What a Minibinder Needs at the Surface of a DUF2849 Domain

A glycine, with no side chain to cover its backbone, lies on a strand in the binding site of our target, a DUF2849 domain-containing protein from Alphaproteobacteria.

Target sequence: MSTLKHKGKGPQAMTANELVSGLNVWMTTDYGWSRDYADALLTEDDDQISIMDETAKAEEFANTVVGAYFIDTVDGKPARYRERFRTHGPSYDTAALINQERV

Starting design, an 89-residue minibinder: SAEEFLEYYGYTPEDFFENLYKYLVNIGGLSEKEAKKISSEIISAFYYGKPSDSVIKAFRKEMRKAIKKVKEPFFPELALSFLELIKNQ

In silico complex, binder last:
């Protein structure tokens, strides 16, 4: 029993960036990754949270992802505004602007 | 600012620089020593000044190489834009 494990408010989600692409991803109900926030596991279950933490650490070690961390959710959405931008990822228009600036 | 640019695209500076180091090693194929040298000079430039011309050249070479190699090269494209921002500060 450990009270020092991750402790957040409301259902927790896990997010990171893919190493190779740099795109924002969300841990899914089968403990994989999706670029679509709609696929994110949102949970208050301590056993699921423990699996998410272990999986994220293994995926960082394997260089699949970078910067994995838990966030709080409210009404199915990230509780803080800064994480809400991660649910959209880079916008299609923004990616096009980056490519155009390169040319 | 360069920090605001990174945050808009879903990176803290710490996560961006970790991604950069790992990218240079795992995608770029550089030794850990070479990757550390490039990433450390970019970190220093982010906080304290402009990168050296040699580091700029090496960084661009690696990111341009990655763009040709990787199917979804968002990270190396972002990294090149980031370099331009810190060159001009």
């Amino acid at each position: 029993m450990s009270t020092l494990k991750h402790k957040g408010k409301g259902p927790q989600a896990m997010t990171a960036n893919e190493l190779v692409s740099g795109l924002n991803v969300w841990m899914t109900t089968d403990y994989g990754w999706s670029r679509d926030y709609a696929d994110a596991l949102l949970t208050e279950d301590d056993d699921q949270i423990s699996i998410m933490d272990e999986t994220a650490k293994a995926e960082e070690f394997a260089n699949t992802v970078v910067g994995a961390y838990f966030i709080d959710t409210v009404d199915g959405k990230p509780a803080r505004y800064r994480e809400r931008f991660r649910t959209h990822g880079p916008s299609y228009d923004t990616a096009a602007l980056i490519n155009q600036e390169r040319v | 600012s360069a920090e605001e640019f990174l945050e808009y695209y879903g990176y803290t500076p710490e996560d961006f620089f970790e991604n950069l180091y790992k990218y240079l090693v795992n995608i770029g194929g550089l030794s850990e020593k070479e990757a550390k040298k490039i990433s450390s000079e970019i970190i220093s430039a982010f906080y304290y000044g402009k990168p050296s011309d040699s580091v700029i050249k090496a960084f661009r070479k690696e990111m341009r190489k990655a763009i040709k190699k990787v199917k979804e090269p968002f990270f190396p494209e972002l990294a090149l834009s980031f370099l331009e921002l810190i060159k001009n500060q």

Nothing here is measured in a lab; every structure and outcome is computed. Each variant edits the running best, initially the starting design, and is compared with it.

1. Should Y11N+Y23G+F74N be avoided? Yes, predicted binding drops sharply. Binder Y11, in a loop, rests on target N17 and G22; Y23, in helix 2, covers L19 and V20; and F74, in helix 5, lies over S21, G22 and L23. Without these aromatic rings no reliable complex emerges, though we cannot say which loss matters most.

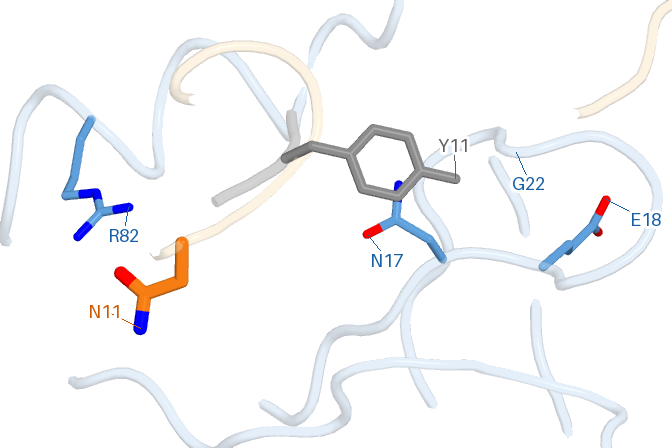
Y11N overlaid on the earlier pose, with the old side chain gray, the new one orange and target N17, E18, G22 and R82 blue. Throughout, dashed lines are the polar contacts of just the one model drawn; the description keeps to bonds found in a majority of the models.

2. Which way does G10A shift affinity? Downward, and steeply, in the prediction. The backbone of binder loop residue G10 hydrogen-bonds to target R86, and with alanine the docking becomes uncertain. Perhaps the loop needs a bend that only glycine makes easily, or has no room for a methyl group.

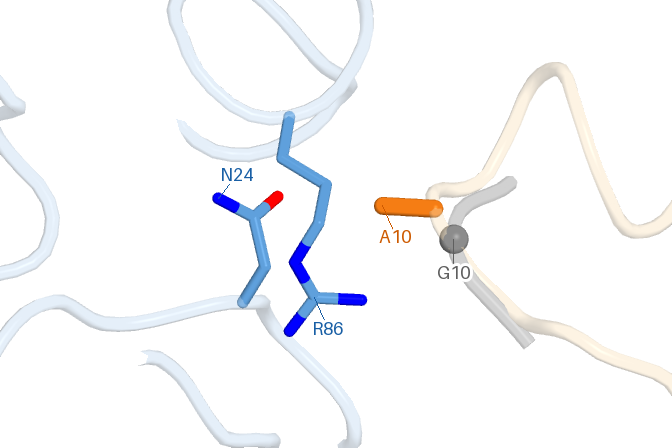
G10A with target N24 and R86.

3. Does G10E+K22N+F74K bring about stronger binding than the running best? No, modelled binding is far weaker. Besides altering G10 and F74, it shortens binder K22 in helix 2, which touches target L19 and hydrogen-bonds to N63. No dependable pose remains. Losing the glycine might suffice, given G10A, but the edits are not separated.

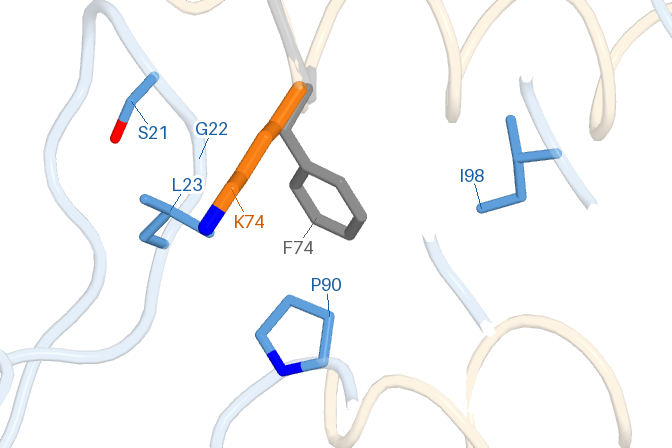
F74K overlaid on the earlier pose, near target S21, G22 and L23.

4. Does the E72W variant retain less affinity than the running best? Yes, it is predicted to retain less. Binder loop residue E72 forms a salt bridge with target R35. Tryptophan leans against R35 and S21 instead, while binder V70 leaves target V20 and binder N26 meets L19. The new packing apparently cannot replace the charge pair.

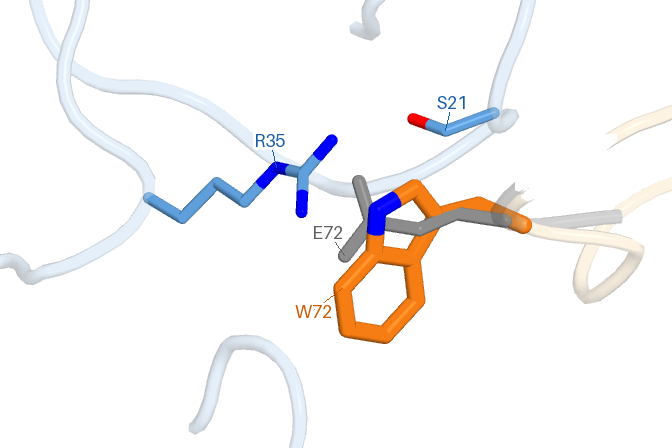
E72W with target S21 and R35.

5. What is your call on Y23I: keep, cut or indifferent? Cut; computed binding worsens greatly. Binder Y23 covers target L19 and V20 and hydrogen-bonds to the V20 backbone. Isoleucine is hydrophobic too, yet gives no trustworthy pose, suggesting that the ring's reach, shape or hydroxyl matters here.

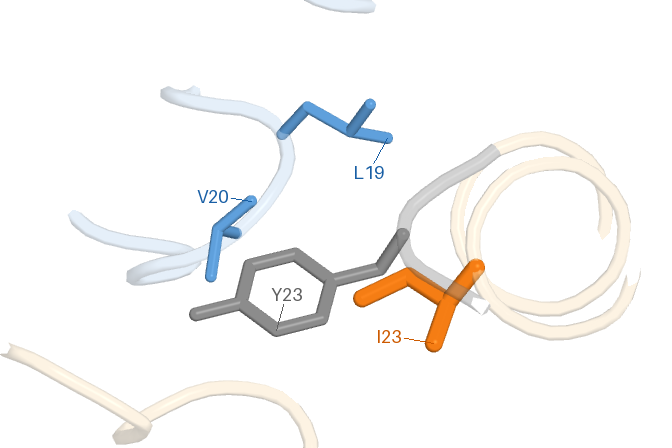
Y23I with target L19 and V20.

6. Should D15V+V70I+F75E be avoided? Yes, expected binding falls a long way. Binder D15, in helix 2, grazes target V66 and G67, and loop residue V70 touches V20. Binder F75, in helix 5, lies on target G22 and makes a backbone-to-backbone hydrogen bond with S21. The variant has no convincing placement. A charge replacing that ring is a plausible cause, though not an isolated one.

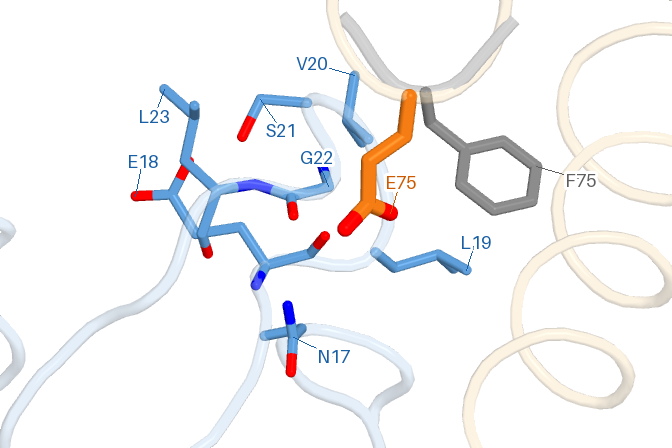
F75E overlaid on the earlier pose, near target V20, S21 and G22.

7. In which direction does D15M move affinity? Upward; affinity likely rises. Where the binder's aspartate only brushes target V66 and G67, methionine settles against G67. A flexible, uncharged chain probably suits this nonpolar spot better than a carboxylate. D15M joins the running best.

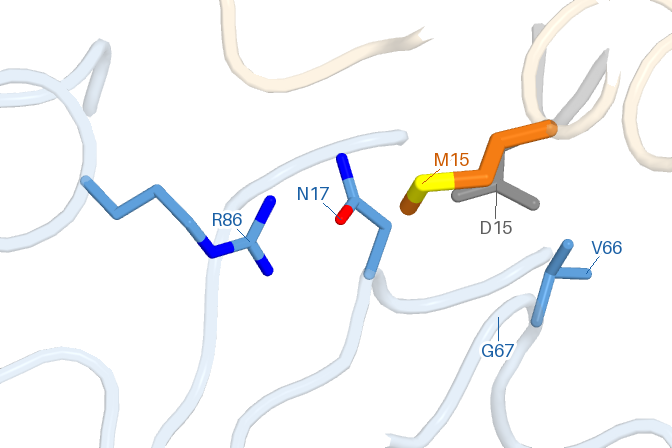
D15M with target V66 and G67.

8. Does Y23D bind more strongly than the running best? No, predicted binding weakens drastically. The binder's contacts with target L19 and V20 give way to an unresolved pose. Like isoleucine, aspartate lacks tyrosine's reach, and it would also bring charge to a greasy patch.

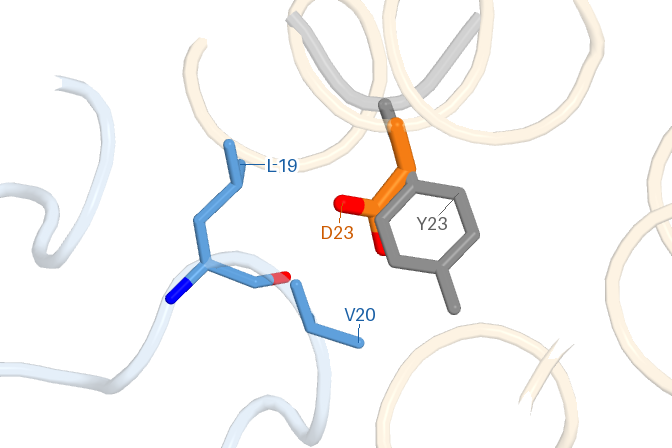
Y23D overlaid on the earlier pose, near target L19 and V20.

9. Does Y11H+Y23M+I27A retain less affinity? Yes, far less in the model. Binder Y11 now touches target N17 and hydrogen-bonds to the G22 backbone, while Y23 and its helix neighbor I27 both meet V20. With smaller replacements, no credible complex forms. This fits the other Y23 results without singling out that edit.

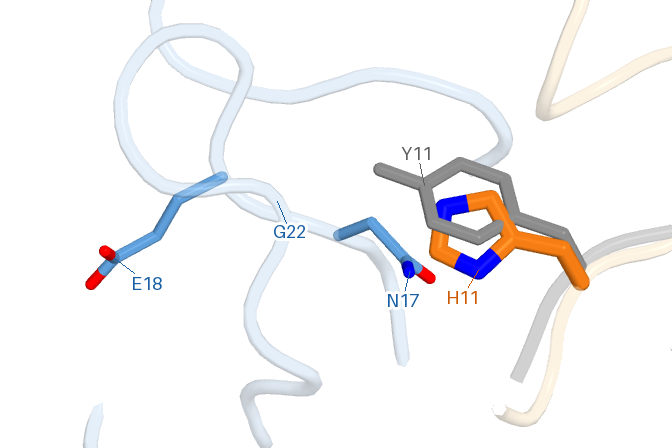
Y11H overlaid on the earlier pose, near target N17, E18 and G22.

10. Keep, cut or indifferent on N26R+K71L+F75P? Cut; predicted binding is much poorer. Binder N26, in helix 2, only skims target L19 and N63, and loop residue K71 has no lasting contact. Proline lacks a backbone NH and could disrupt binder F75's bond to target S21, but the pose is too uncertain to tell.

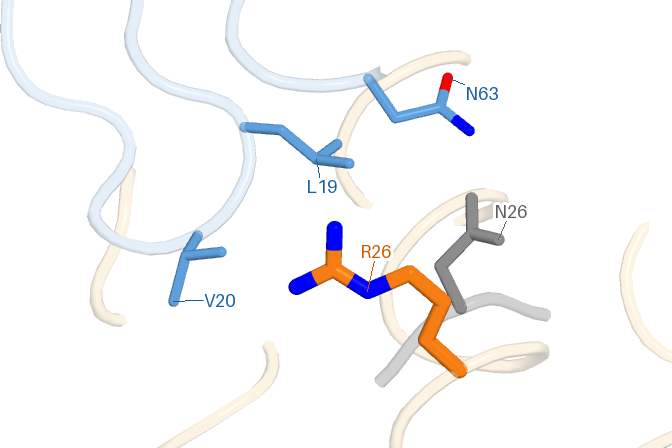
N26R overlaid on the earlier pose, near target L19, V20 and N63.

11. Should E18K+I27V+E77K be avoided? No, it boosts predicted binding. In helix 2, binder K18 keeps the contact with target V66 and adds a salt bridge to E60, while V27 still touches V20. In helix 5, binder E77 hardly reaches target E101, whereas K77 rests on L97. Elsewhere, binder Y11 gains a hydrogen bond to N17 and N26 meets L19, while M15 leaves G67 and N19 leaves L19. Swapping acids for bases near target glutamates may help, though no edit earns separate credit. The whole set carries forward.

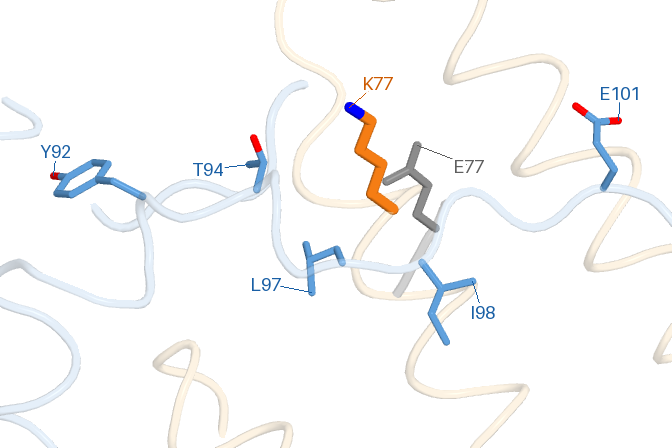
E77K with target L97, I98 and E101.

12. Which way does F74Y shift affinity? Downward; affinity likely drops. Binder Y74 stays on target G22 and L23 but trades T94 and L97 for P90 and A95, and loses a backbone hydrogen bond with S21. Binder F5 and K77 also leave L97, and Y23 loses its bond to V20. The added hydroxyl seems to displace a closely fitted ring.

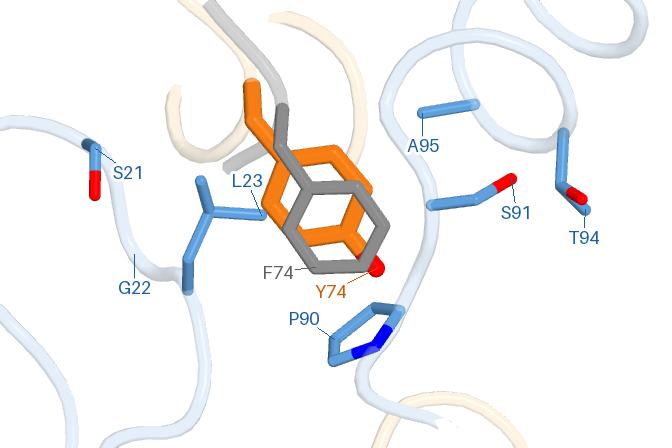
F74Y with target S21, G22, L23, P90, T94 and A95.

13. Does N19D bring about stronger binding? No, computed binding weakens severely. Binder N19, in helix 2, sits against target V66; aspartate, nearly the same shape, yields no secure pose. Charge is the likely trouble, beside a nonpolar valine and near the target's acidic E18.

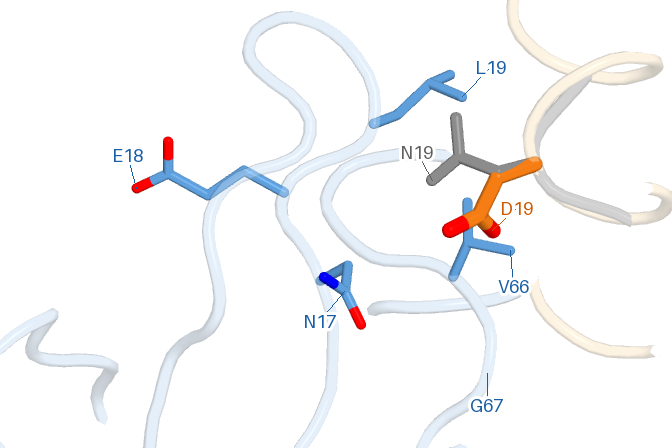
N19D overlaid on the earlier pose, near target E18, L19 and V66.

14. Does E84V retain less affinity than the running best? No, it is expected to retain about the same. Binder E84, in helix 5, touches target I98, while valine just grazes Q100. Binder Y9 also leaves P90, and Y23 loses its bond to V20. These contacts appear dispensable, and the running best stands.

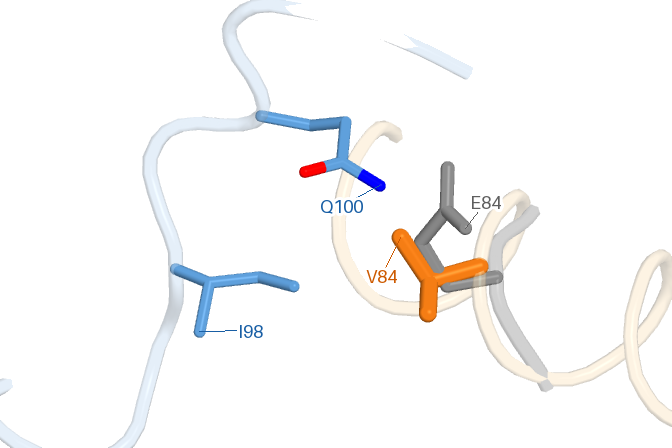
E84V with target I98 and Q100.

15. What is your call on N19F? Keep; modelled binding improves. Binder N19 touches only target V66, but phenylalanine spreads across N17, E18, L19, G22 and V66, and binder N26 gains N63. A broad, neutral ring seems to fill space that asparagine leaves empty. Binder K22 loses a bond to the E60 backbone, and Y23 loses its L19 packing and V20 bond, so those contacts may not fully explain the tyrosine's earlier importance. N19F joins the running best.

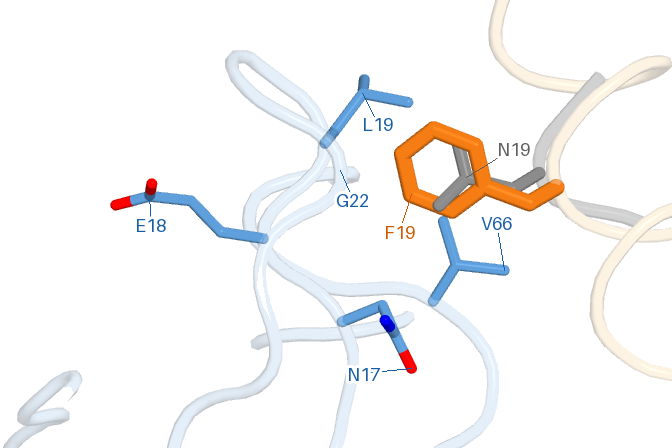
N19F with target N17, E18, L19, G22 and V66.

16. Should F75V be avoided? Yes, predicted binding drops. The binder's backbone hydrogen bond with target S21 disappears, and valine scarcely reaches V20, S21 and G22. Binder E7 and F74 also leave F85 and S91, respectively, although Y23 regains L19. The larger ring may hold the backbone in position.

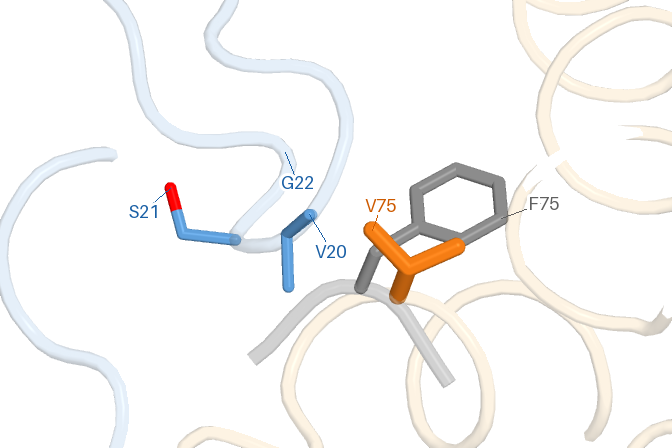
F75V with target V20, S21 and G22.

17. In which direction does Y8I move affinity? Neither; affinity is likely about unchanged. Binder Y8, in helix 1, lies against target F85 and P90. Isoleucine only brushes F85, and binder F74 leaves S91. This ring appears to contribute little, and the edit is not carried forward.

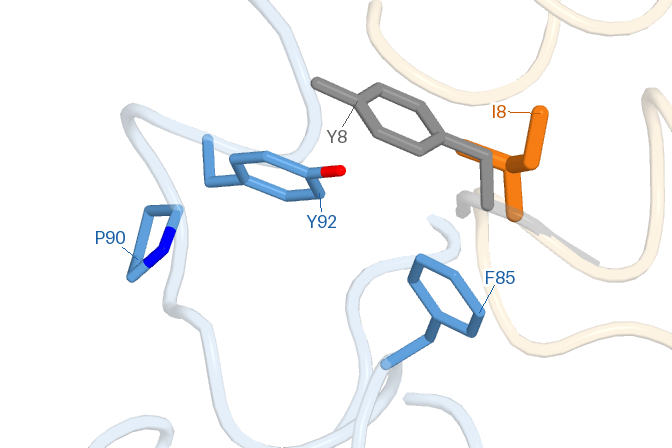
Y8I with target F85, P90 and Y92.

The overall best is variant 15, carrying D15M+E18K+N19F+I27V+E77K. Its interface is confidently modelled, and it is predicted to bind far better than the start.

Final design: SAEEFLEYYGYTPEMFFKFLYKYLVNVGGLSEKEAKKISSEIISAFYYGKPSDSVIKAFRKEMRKAIKKVKEPFFPKLALSFLELIKNQ

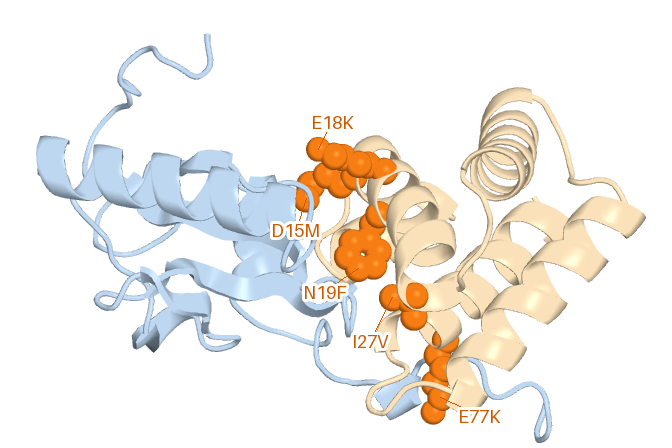
The final complex, with the target pale blue, the binder pale orange and side chains that differ from the start as orange spheres.

So what does this target want? The predictions favor aromatic cover around its G22: phenylalanine at binder positions 19 and 74, and another at 75, whose backbone bonds to target S21. They favor glycine at binder 10 against target R86, an acid at 72 against R35, and methionine at 15, which ends up on Y69. Tyrosine is worth retaining at binder 23, although the final contacts do not show why.

Evidence is less direct for binder Y11 at target N17, K18 at E60 and K77 at L97, since these positions change only alongside others. Binder positions 8 and 84 tolerate the replacements tried. The predictions argue against a negative charge at binder 19, nonaromatic residues at 23, smaller side chains at 75, an added hydroxyl at 74, and giving up G10 or the E72 salt bridge.